# Tuning a minibinder against a Streptomyces VRR-NUC protein

The target was a VRR-NUC domain-containing protein from Streptomyces.

Target sequence: MSPAARAEQQLYRKLLAERYGPLDRLEAERFPVVSDAPGLAKGASEEQWRRHVREIAARYGWRLQYHTADSRRSDAGWPDEVFGHASQSRTLFVEFKTDSGRIRPAQRLWLAHLSDCGFEVALWRPRDLHTVLRVLGPARQRAVLPPNFRRPAG

Starting binder: GDDDDDAEELEEEFELLYPIYQRWLDKNNDDDDDDDDDDGGDDDDDNALYFSLLIQYIIKLYDKIEALR

A model of the two together, with the target as the first chain:
Amino acid sequence: MSPAARAEQQLYRKLLAERYGPLDRLEAERFPVVSDAPGLAKGASEEQWRRHVREIAARYGWRLQYHTADSRRSDAGWPDEVFGHASQSRTLFVEFKTDSGRIRPAQRLWLAHLSDCGFEVALWRPRDLHTVLRVLGPARQRAVLPPNFRRPAG
Amino acid sequence: GDDDDDAEELEEEFELLYPIYQRWLDKNNDDDDDDDDDDGGDDDDDNALYFSLLIQYIIKLYDKIEALR
């Protein structure tokens, strides 16, 4: 590691500490913990996760972002979000879930059929953040359903 | 200097930060189920703020890495 690269790493550690508290505390615990805030019993909600992904999409030029405000007024299982990027000629359908959230049969049907129609289709959880960055960002990775995604019959 | 070396260092920083994010997610998944508690969500904005700051830092680091490629 060059001296310049070491200095930059130390700078990022200092910046992280300024935003989130002393870096030594974070590293010493090995697990960033908010358990001393009892009102934070739940992890990132599906809505919070969706909003973060929309911010990423906006950052990388996905100017079309459609979300159904009231899912009771759309066909059951329709994907949570549609993203469009005109310059890349891409349209992406996304279902958002929490890390533990289960996908419903109607959602599975829509995602599978949209994928069969040739669209980029994704099922994204907070644990997938690196994949989200690669798909929406400059790497232009194609969105695909998870390898173990069970397709409905027919 | 050499852009390849700088990108490698930033990638190492990403590899340091991303597991911290994942471990935070693992801790909070254990609390995700059917229980309603009486916390009412007063502090949910503070938690969302902390998650937002960490995600934004990860995005910024990712941007720098990709700009050097």

All structures and effects described here are computed predictions, plausible but never checked by experiment.

## 1. E9K

Glu9, in the binder's first helix, had no steady contact with the target. With lysine there, predicted binding was stronger, and this variant became the reference. Lys9 made no lasting contact either, but the pose shifted and binder Phe51 came to rest on target Pro126. The contacts offered no direct explanation for the gain.

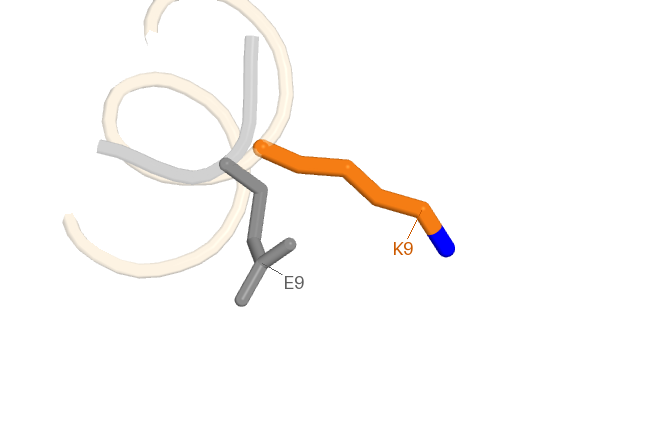
E9K, with the old binder laid onto the new pose and no target residue close enough to draw; close-ups show old side chains in gray, new ones in orange and target residues in blue. Each close-up shows one of several predicted models, with close polar atoms joined by dashes; the discussion ignores those that don't recur across predictions.

## 2. G41Y, A48H, S52Y, I55Q

In the binder's second helix, Ile55 packed against target Trp49, His52 and Leu129. Ala48 and Ser52 grazed target Gln48, Ser52 also brushed His52, and Gly41 was free. Computed binding went down sharply, leaving no reliable pose. A polar glutamine probably suited that largely hydrophobic patch poorly, though the bulkier neighbours may also have crowded it.

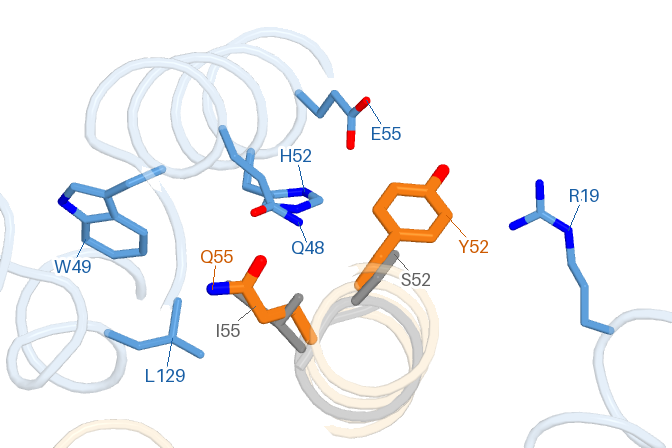
I55Q and S52Y near target Gln48, Trp49, His52 and Leu129.

## 3. E13I, E66R

Binder Glu66 lay against target Pro138, while Glu13 had no regular partner. The variant ranked lower and could not be placed with confidence. Both substitutions removed a negative charge, but the contacts did not reveal which mattered.

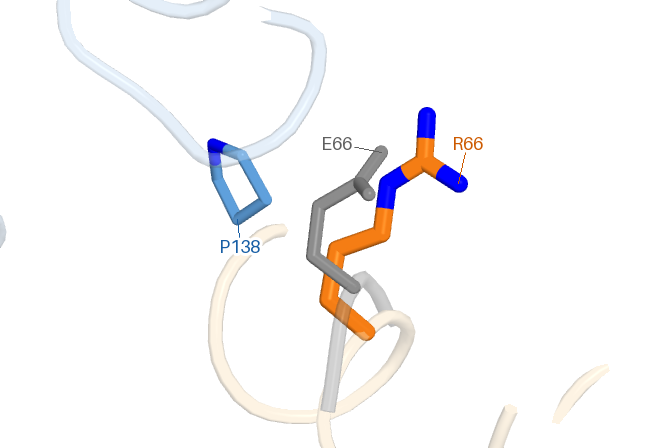
E66R beside target Pro138, with the variant laid onto the earlier design's pose.

## 4. L25N, E66M

Binder Leu25 rested on target Pro126 and Arg127, and Glu66 on Pro138. Computed binding went up, so both substitutions were carried forward. In a shifted pose, Met66 kept the proline contact, whereas Asn25 only skimmed target Asp99 and Pro126. Methionine's flexible, nonpolar chain is a plausible match for a proline ring, although neither substitution was tested alone.

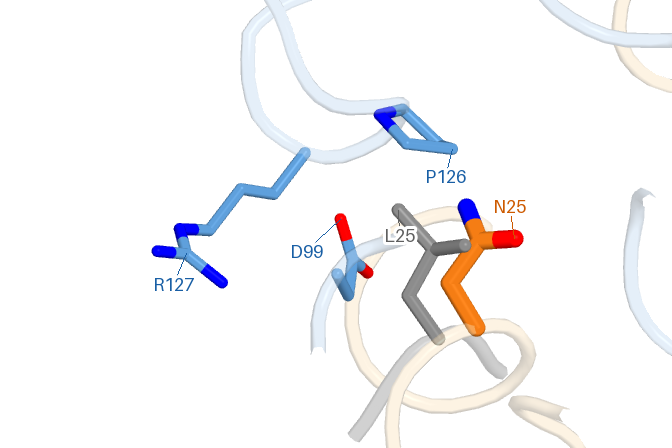
L25N near target Asp99, Pro126 and Arg127.

## 5. Q22W, D39P, A48L, M66I

Binder Gln22 brushed target Arg127, Ala48 sat lightly against Gln48 and the loop around Lys42, and Met66 covered Pro138. Asp39 had no steady contact. Predicted binding was much weaker, and no convincing complex formed. Tryptophan and leucine may have been too large for their spots, but the proline or the branched isoleucine could also have contributed.

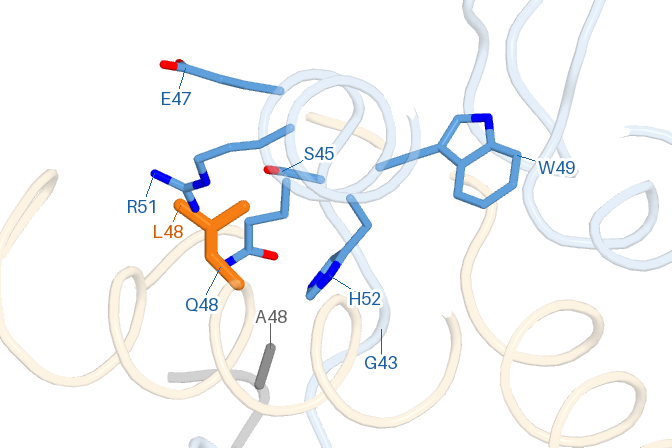
A48L near target Gly43, Gln48, Trp49 and His52, with the variant laid onto the earlier design's pose.

## 6. D30N, F51S

The binder's Phe51 packed on target Ala44 and His52, while Asp30 stayed clear of the interface. This pair ranked far below the reference, without a dependable pose. The likelier cause was the loss of the aromatic ring, since a small, polar serine cannot cover the same surface.

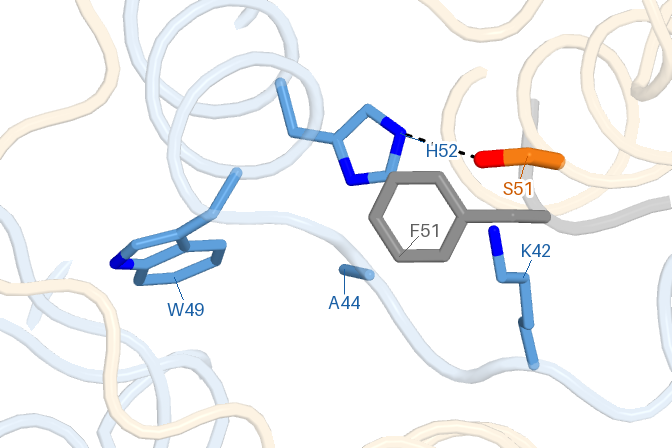
F51S near target Lys42, Ala44, Trp49 and His52.

## 7. N25K, D33Y, D37N, D38N

Binder Asn25 lightly touched target Asp99 and Pro126, and the three loop aspartates had no steady contacts. Computed binding dropped steeply, and the pose became uncertain. Lysine may have been unwelcome near target Arg127, or the loss of so much negative charge may have hurt against this arginine-rich protein.

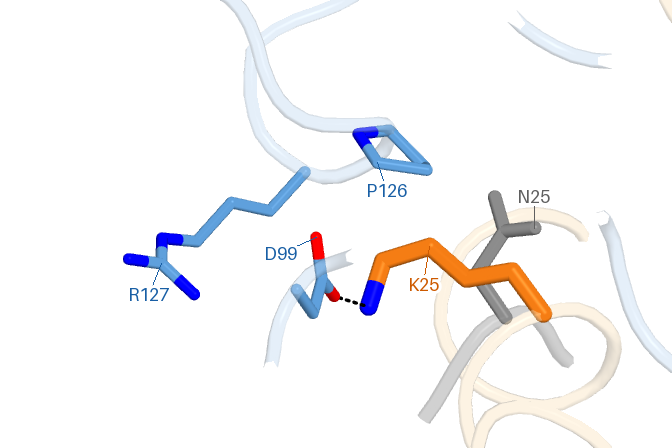
N25K near target Asp99, Pro126 and Arg127.

## 8. D30N, L49I

Binder Leu49 packed against target Leu40, and Asp30 was again unpartnered. Predicted binding was weaker. Ile49 lost the contact, and binder Ile55 slipped off target Leu129. Isoleucine branches closer to the backbone, which may have altered its reach and the helix's fit. A pose survived here despite D30N, strengthening the suspicion against F51S in variant 6.

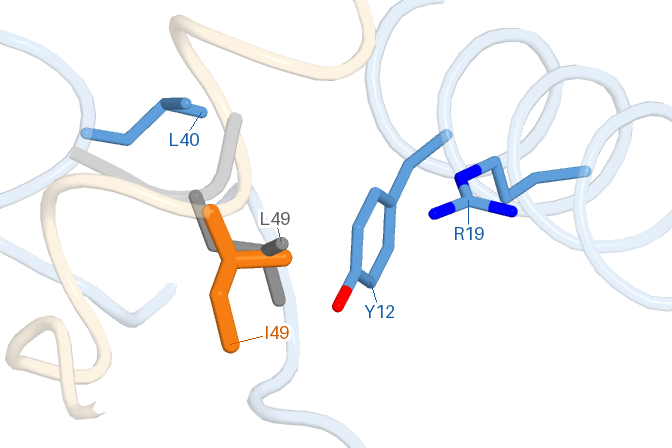
L49I near target Tyr12, Arg19 and Leu40.

## 9. K60E

Lys60 of the binder made only glancing contact with target Arg59. Reversing its charge gave a variant that ranked lower. Glu60 did form a salt bridge with target Arg19 and a hydrogen bond to Tyr20. However, the pose moved, breaking the binder Glu13 salt bridge to target Lys14 and the packing of binder Leu17 and Tyr50 on target Leu11 and Leu15. In this background, the losses apparently outweighed the new bonds.

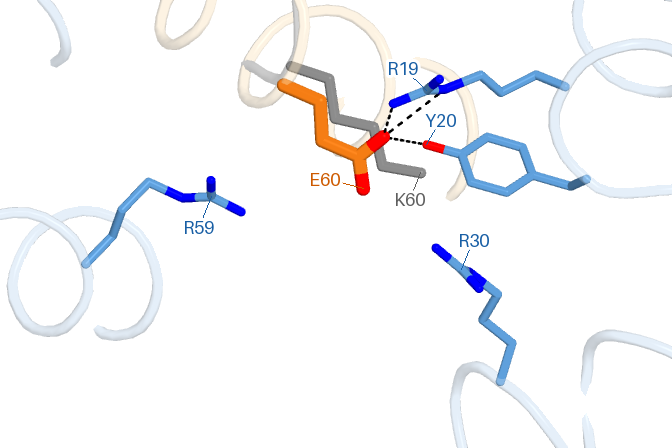
K60E among target Arg19, Tyr20, Arg30 and Arg59.

## 10. N29D, D31G, L49A, Y50F

Binder Asn29 lay on target Asp99, with Asp31 skimming the same loop. Leu49 touched target Leu40, and Tyr50 packed on Glu8, Tyr12, Leu15 and Leu40. Computed binding went down. As the pose shifted, Phe50 settled on target Gln9, Tyr12, Arg13 and Leu16, but Ala49 hardly reached anything. Asp29 hydrogen-bonded to the target loop while sitting near the like-charged Asp99. Lost bulk at 49 or that repulsion may have offset the gains.

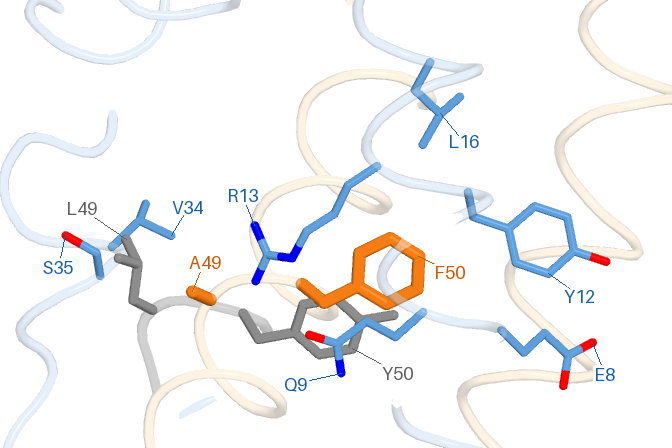
Y50F and L49A near target Gln9, Tyr12, Arg13 and Leu16.

## 11. D37N, D43K, I55L, Y57G

Binder Ile55 sat against target Trp49, His52 and Leu129, and Tyr57 against Leu15 and Glu18. Neither aspartate had a steady contact. The variant ranked far lower and had no trustworthy pose. Glycine removes the ring and tends to destabilize helices, so this result could not show whether leucine alone would be tolerated at 55.

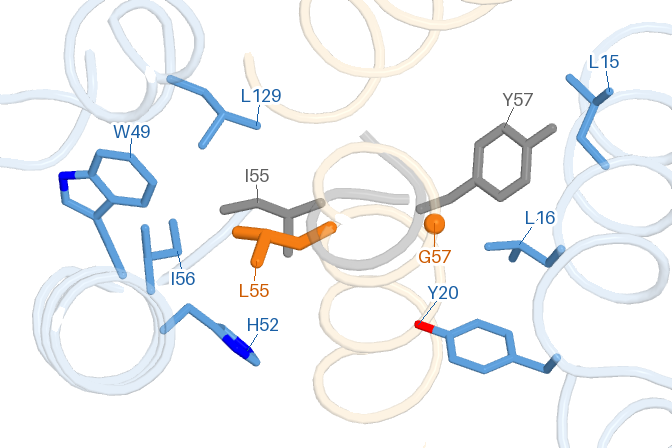
I55L and Y57G near target Leu15, Trp49, His52 and Leu129.

## 12. F14Y, W24F, N29E, D36P

Binder Phe14 packed on target His130. Trp24 hydrogen-bonded to target Glu8 and lay along Ala41 to Gly43, Asn29 touched Asp99, and Asp36 grazed Arg104. Predicted binding was stronger, making this the new reference.

Tyr14 kept the His130 packing and added a hydrogen bond to it. Phe24 retained only target Gly43, Glu29 brushed Ser100, and Pro36 made no steady contact. The added hydroxyl was an attractive explanation, but its effect was never isolated.

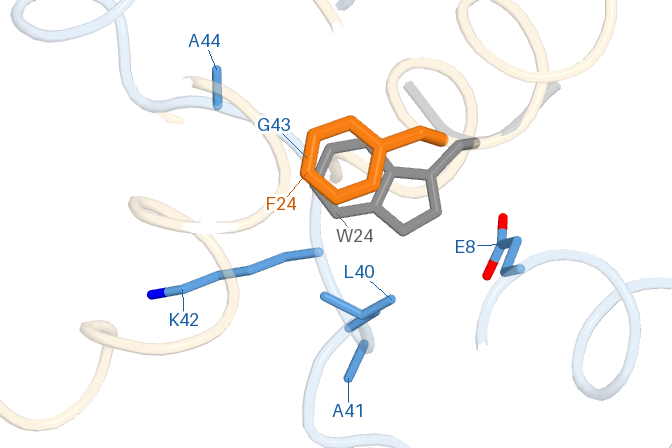
W24F near target Glu8, Ala41, Lys42 and Gly43.

## 13. Y50M

The binder's Tyr50 packed against target Leu11, Tyr12 and Leu40. With methionine in its place, computed binding went down. Met50 reached only target Leu16, and in the shifted pose binder Phe24 and Asn25 lost their packing. A broad ring probably covered this hydrophobic surface better than a slender chain did.

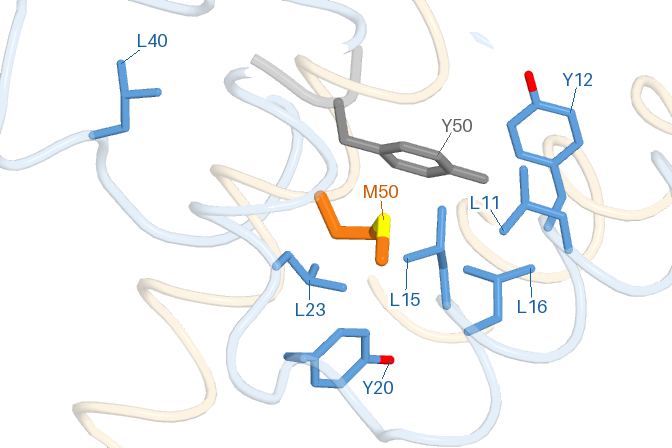
Y50M near target Leu11, Tyr12, Leu16 and Leu40.

## 14. Y18W, D31N, I55Q, Y57F

Binder Tyr18 hydrogen-bonded to the backbone of target Arg127, Leu129 and His130, and packed on the latter two. Ile55 occupied the target's Trp49 patch, Tyr57 touched Leu15, and Asp31 was free. Predicted binding was far weaker, with no credible placement. Tryptophan could hardly have reproduced the hydroxyl's backbone bonds, and glutamine again put a polar group into the hydrophobic patch. Either might have been enough.

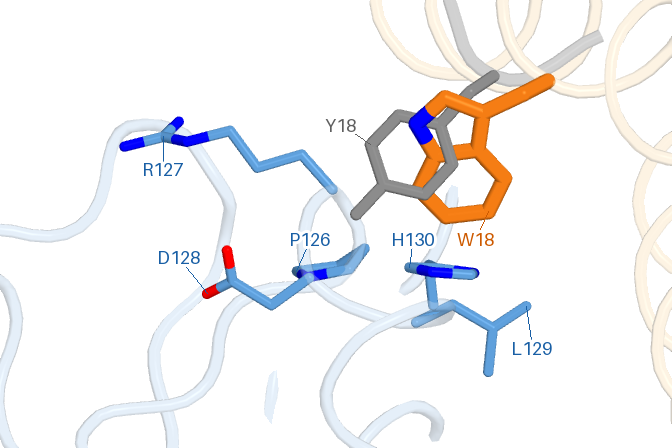
Y18W beside target Arg127, Leu129 and His130.

## 15. Y21L, D31F

Binder Tyr21 hydrogen-bonded to the backbone of target Pro126 and packed on Pro126 and Leu129. Asp31 had no steady partner. Computed binding fell a long way. Leu21 kept only Leu129, while the backbone of Phe31 bonded to target Arg108. The pose moved, and binder Tyr18 lost its bond to target Leu129. This suggested that Tyr21 helped hold the first helix in register, though D31F may have shared the blame.

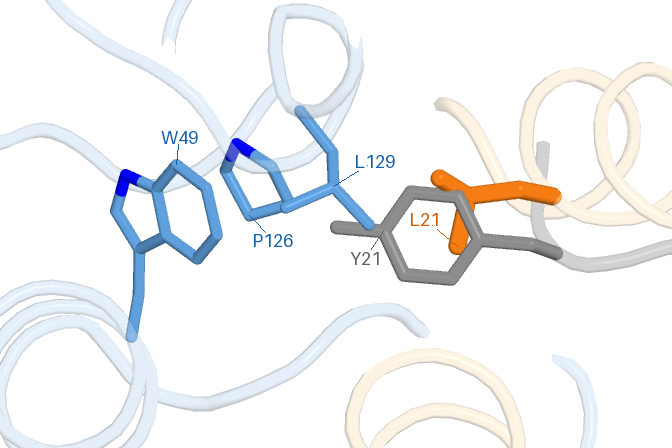
Y21L near target Trp49, Pro126 and Leu129.

## 16. I59T, K60E

Binder Ile59 packed on target Ile56, Arg59 and Leu133, and Lys60 just brushed Arg59. The pair ranked higher and became the reference. Thr59 gave up Ile56 but kept the rest. Glu60 formed a salt bridge with target Arg19 and both hydrogen-bonded to and packed on Tyr20. The pose shifted, bringing binder Ile20 onto target Glu8 and Tyr12.

K60E had made the same bonds in variant 9 yet ranked lower. The smaller threonine may have eased the shift, or the substitutions inherited from variant 12 may have made the difference.

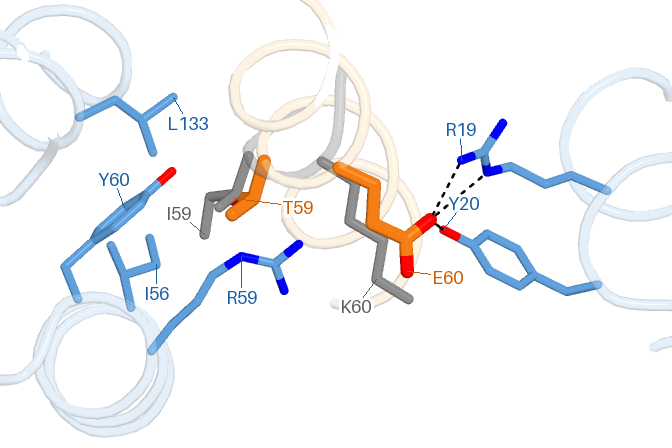
I59T and K60E near target Arg19, Tyr20, Ile56, Arg59 and Leu133.

## 17. D38G, L49K, Q56K, Y57A

Binder Leu49 now packed on target Glu27 and Phe31, Gln56 on Tyr20, and Tyr57 on Leu16, Arg19 and Tyr20. Asp38 was free. Predicted binding was weaker. In a shifted pose, Lys49 retained Phe31 and Lys56 retained Tyr20, while Ala57 kept only a backbone hydrogen bond to Tyr20. Losing the ring's packing was a likely cost, and the added positive charge may have been another.

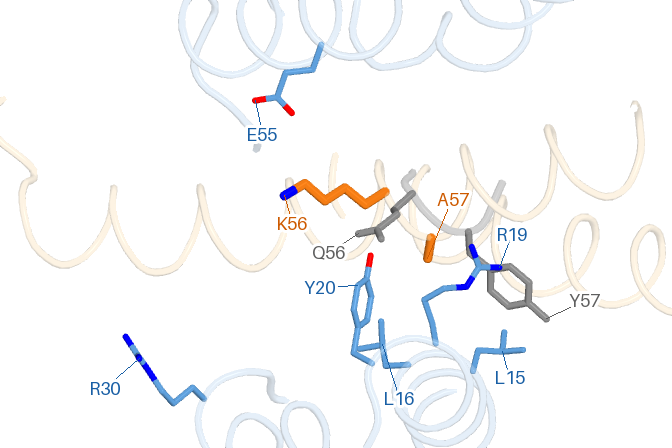
Y57A and Q56K near target Leu16, Arg19, Tyr20 and Arg30.

## 18. D34M, I55G

Binder Ile55 still packed against target Trp49, His52 and Leu129, whereas Asp34 lay in the loop without a steady contact. The variant ranked far lower, and no pose was well supported. Glycine would have emptied the patch and loosened the helix, making it the more probable cause.

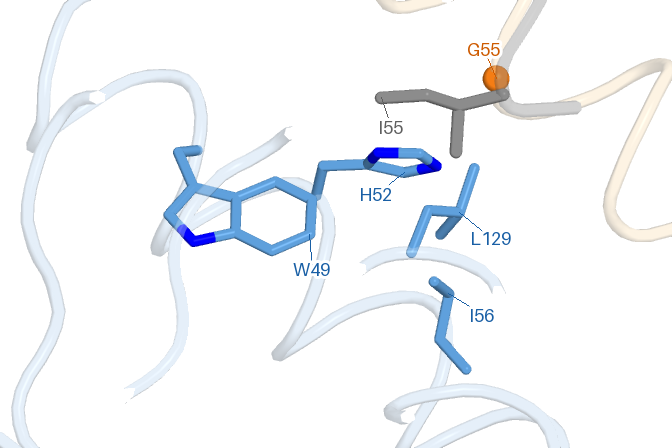
I55G near target Trp49, His52, Ile56 and Leu129.

## 19. R23P, E29Q, L53V, T59S

Binder Arg23 formed a salt bridge with target Glu8, and Glu29 hydrogen-bonded to the loop at Asp99 and Ser100. Leu53 packed on target Leu16 and Tyr20, and Thr59 on Arg59 and Leu133. Computed binding went down heavily, and the binder had no clear placement. Proline would have removed the salt bridge and strained the helix, while valine and serine offered less packing surface. Their effects could not be separated.

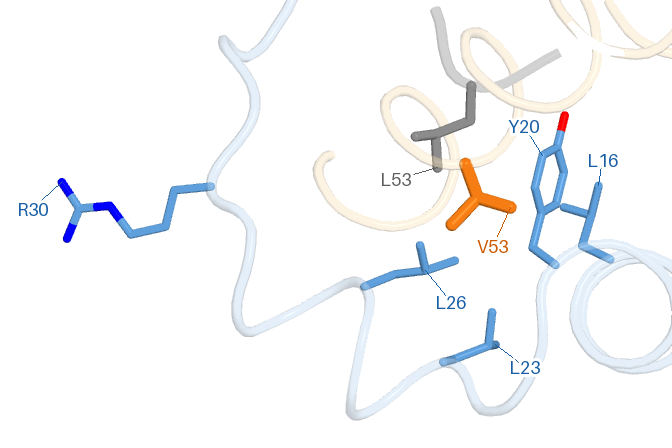
L53V near target Leu16, Tyr20 and Leu23.

## The best design and what the target wants

Variant 16 was the best overall, ranking far above the start with a confidently predicted interface. It carried E9K, F14Y, W24F, L25N, N29E, D36P, I59T, K60E and E66M.

Final binder: GDDDDDAEKLEEEYELLYPIYQRFNDKNEDDDDDDPDDDGGDDDDDNALYFSLLIQYITELYDKIMALR

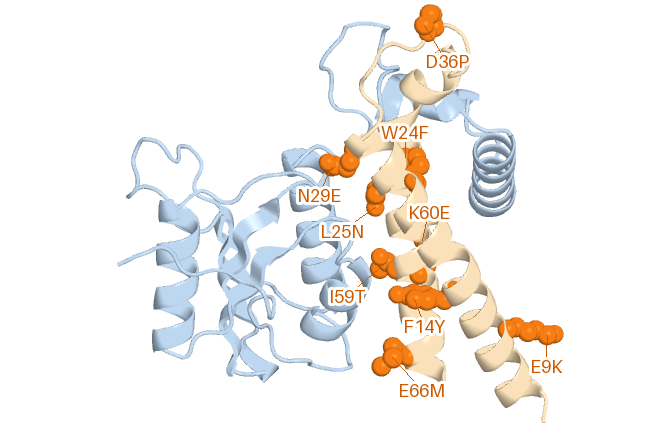
The final complex, with the target in pale blue, the binder in pale orange and side chains that differ from the start as orange spheres.

On the binder's first helix, the predictions favored tyrosines at 14, 18 and 21, whose rings packed and whose hydroxyls bonded along target Pro126 to His130. Binder Ile20 and Phe24 covered target Tyr12, and Arg23 paired with Glu8.

On the second helix, they favored substantial hydrophobic side chains. Binder Phe51 and Ile55 met target Trp49 and His52, while Tyr50, Leu53 and Tyr57 covered the surface around Leu16. Binder Tyr62 lay on target Leu133 and Arg134, and Met66 on Pro138. Acidic residues at binder positions 60 and 63 paired with target Arg19 and Arg59, although Glu60 was favored only in the later background, alongside Thr59.

The predictions argued against small or polar residues at binder positions 51 and 55, removing the rings at 21, 50 or 57, disturbing Tyr18, and putting glycine or proline into the contacting helical stretches. Most of that evidence came from combined substitutions, so it is firmer for the overall pattern than for any single position.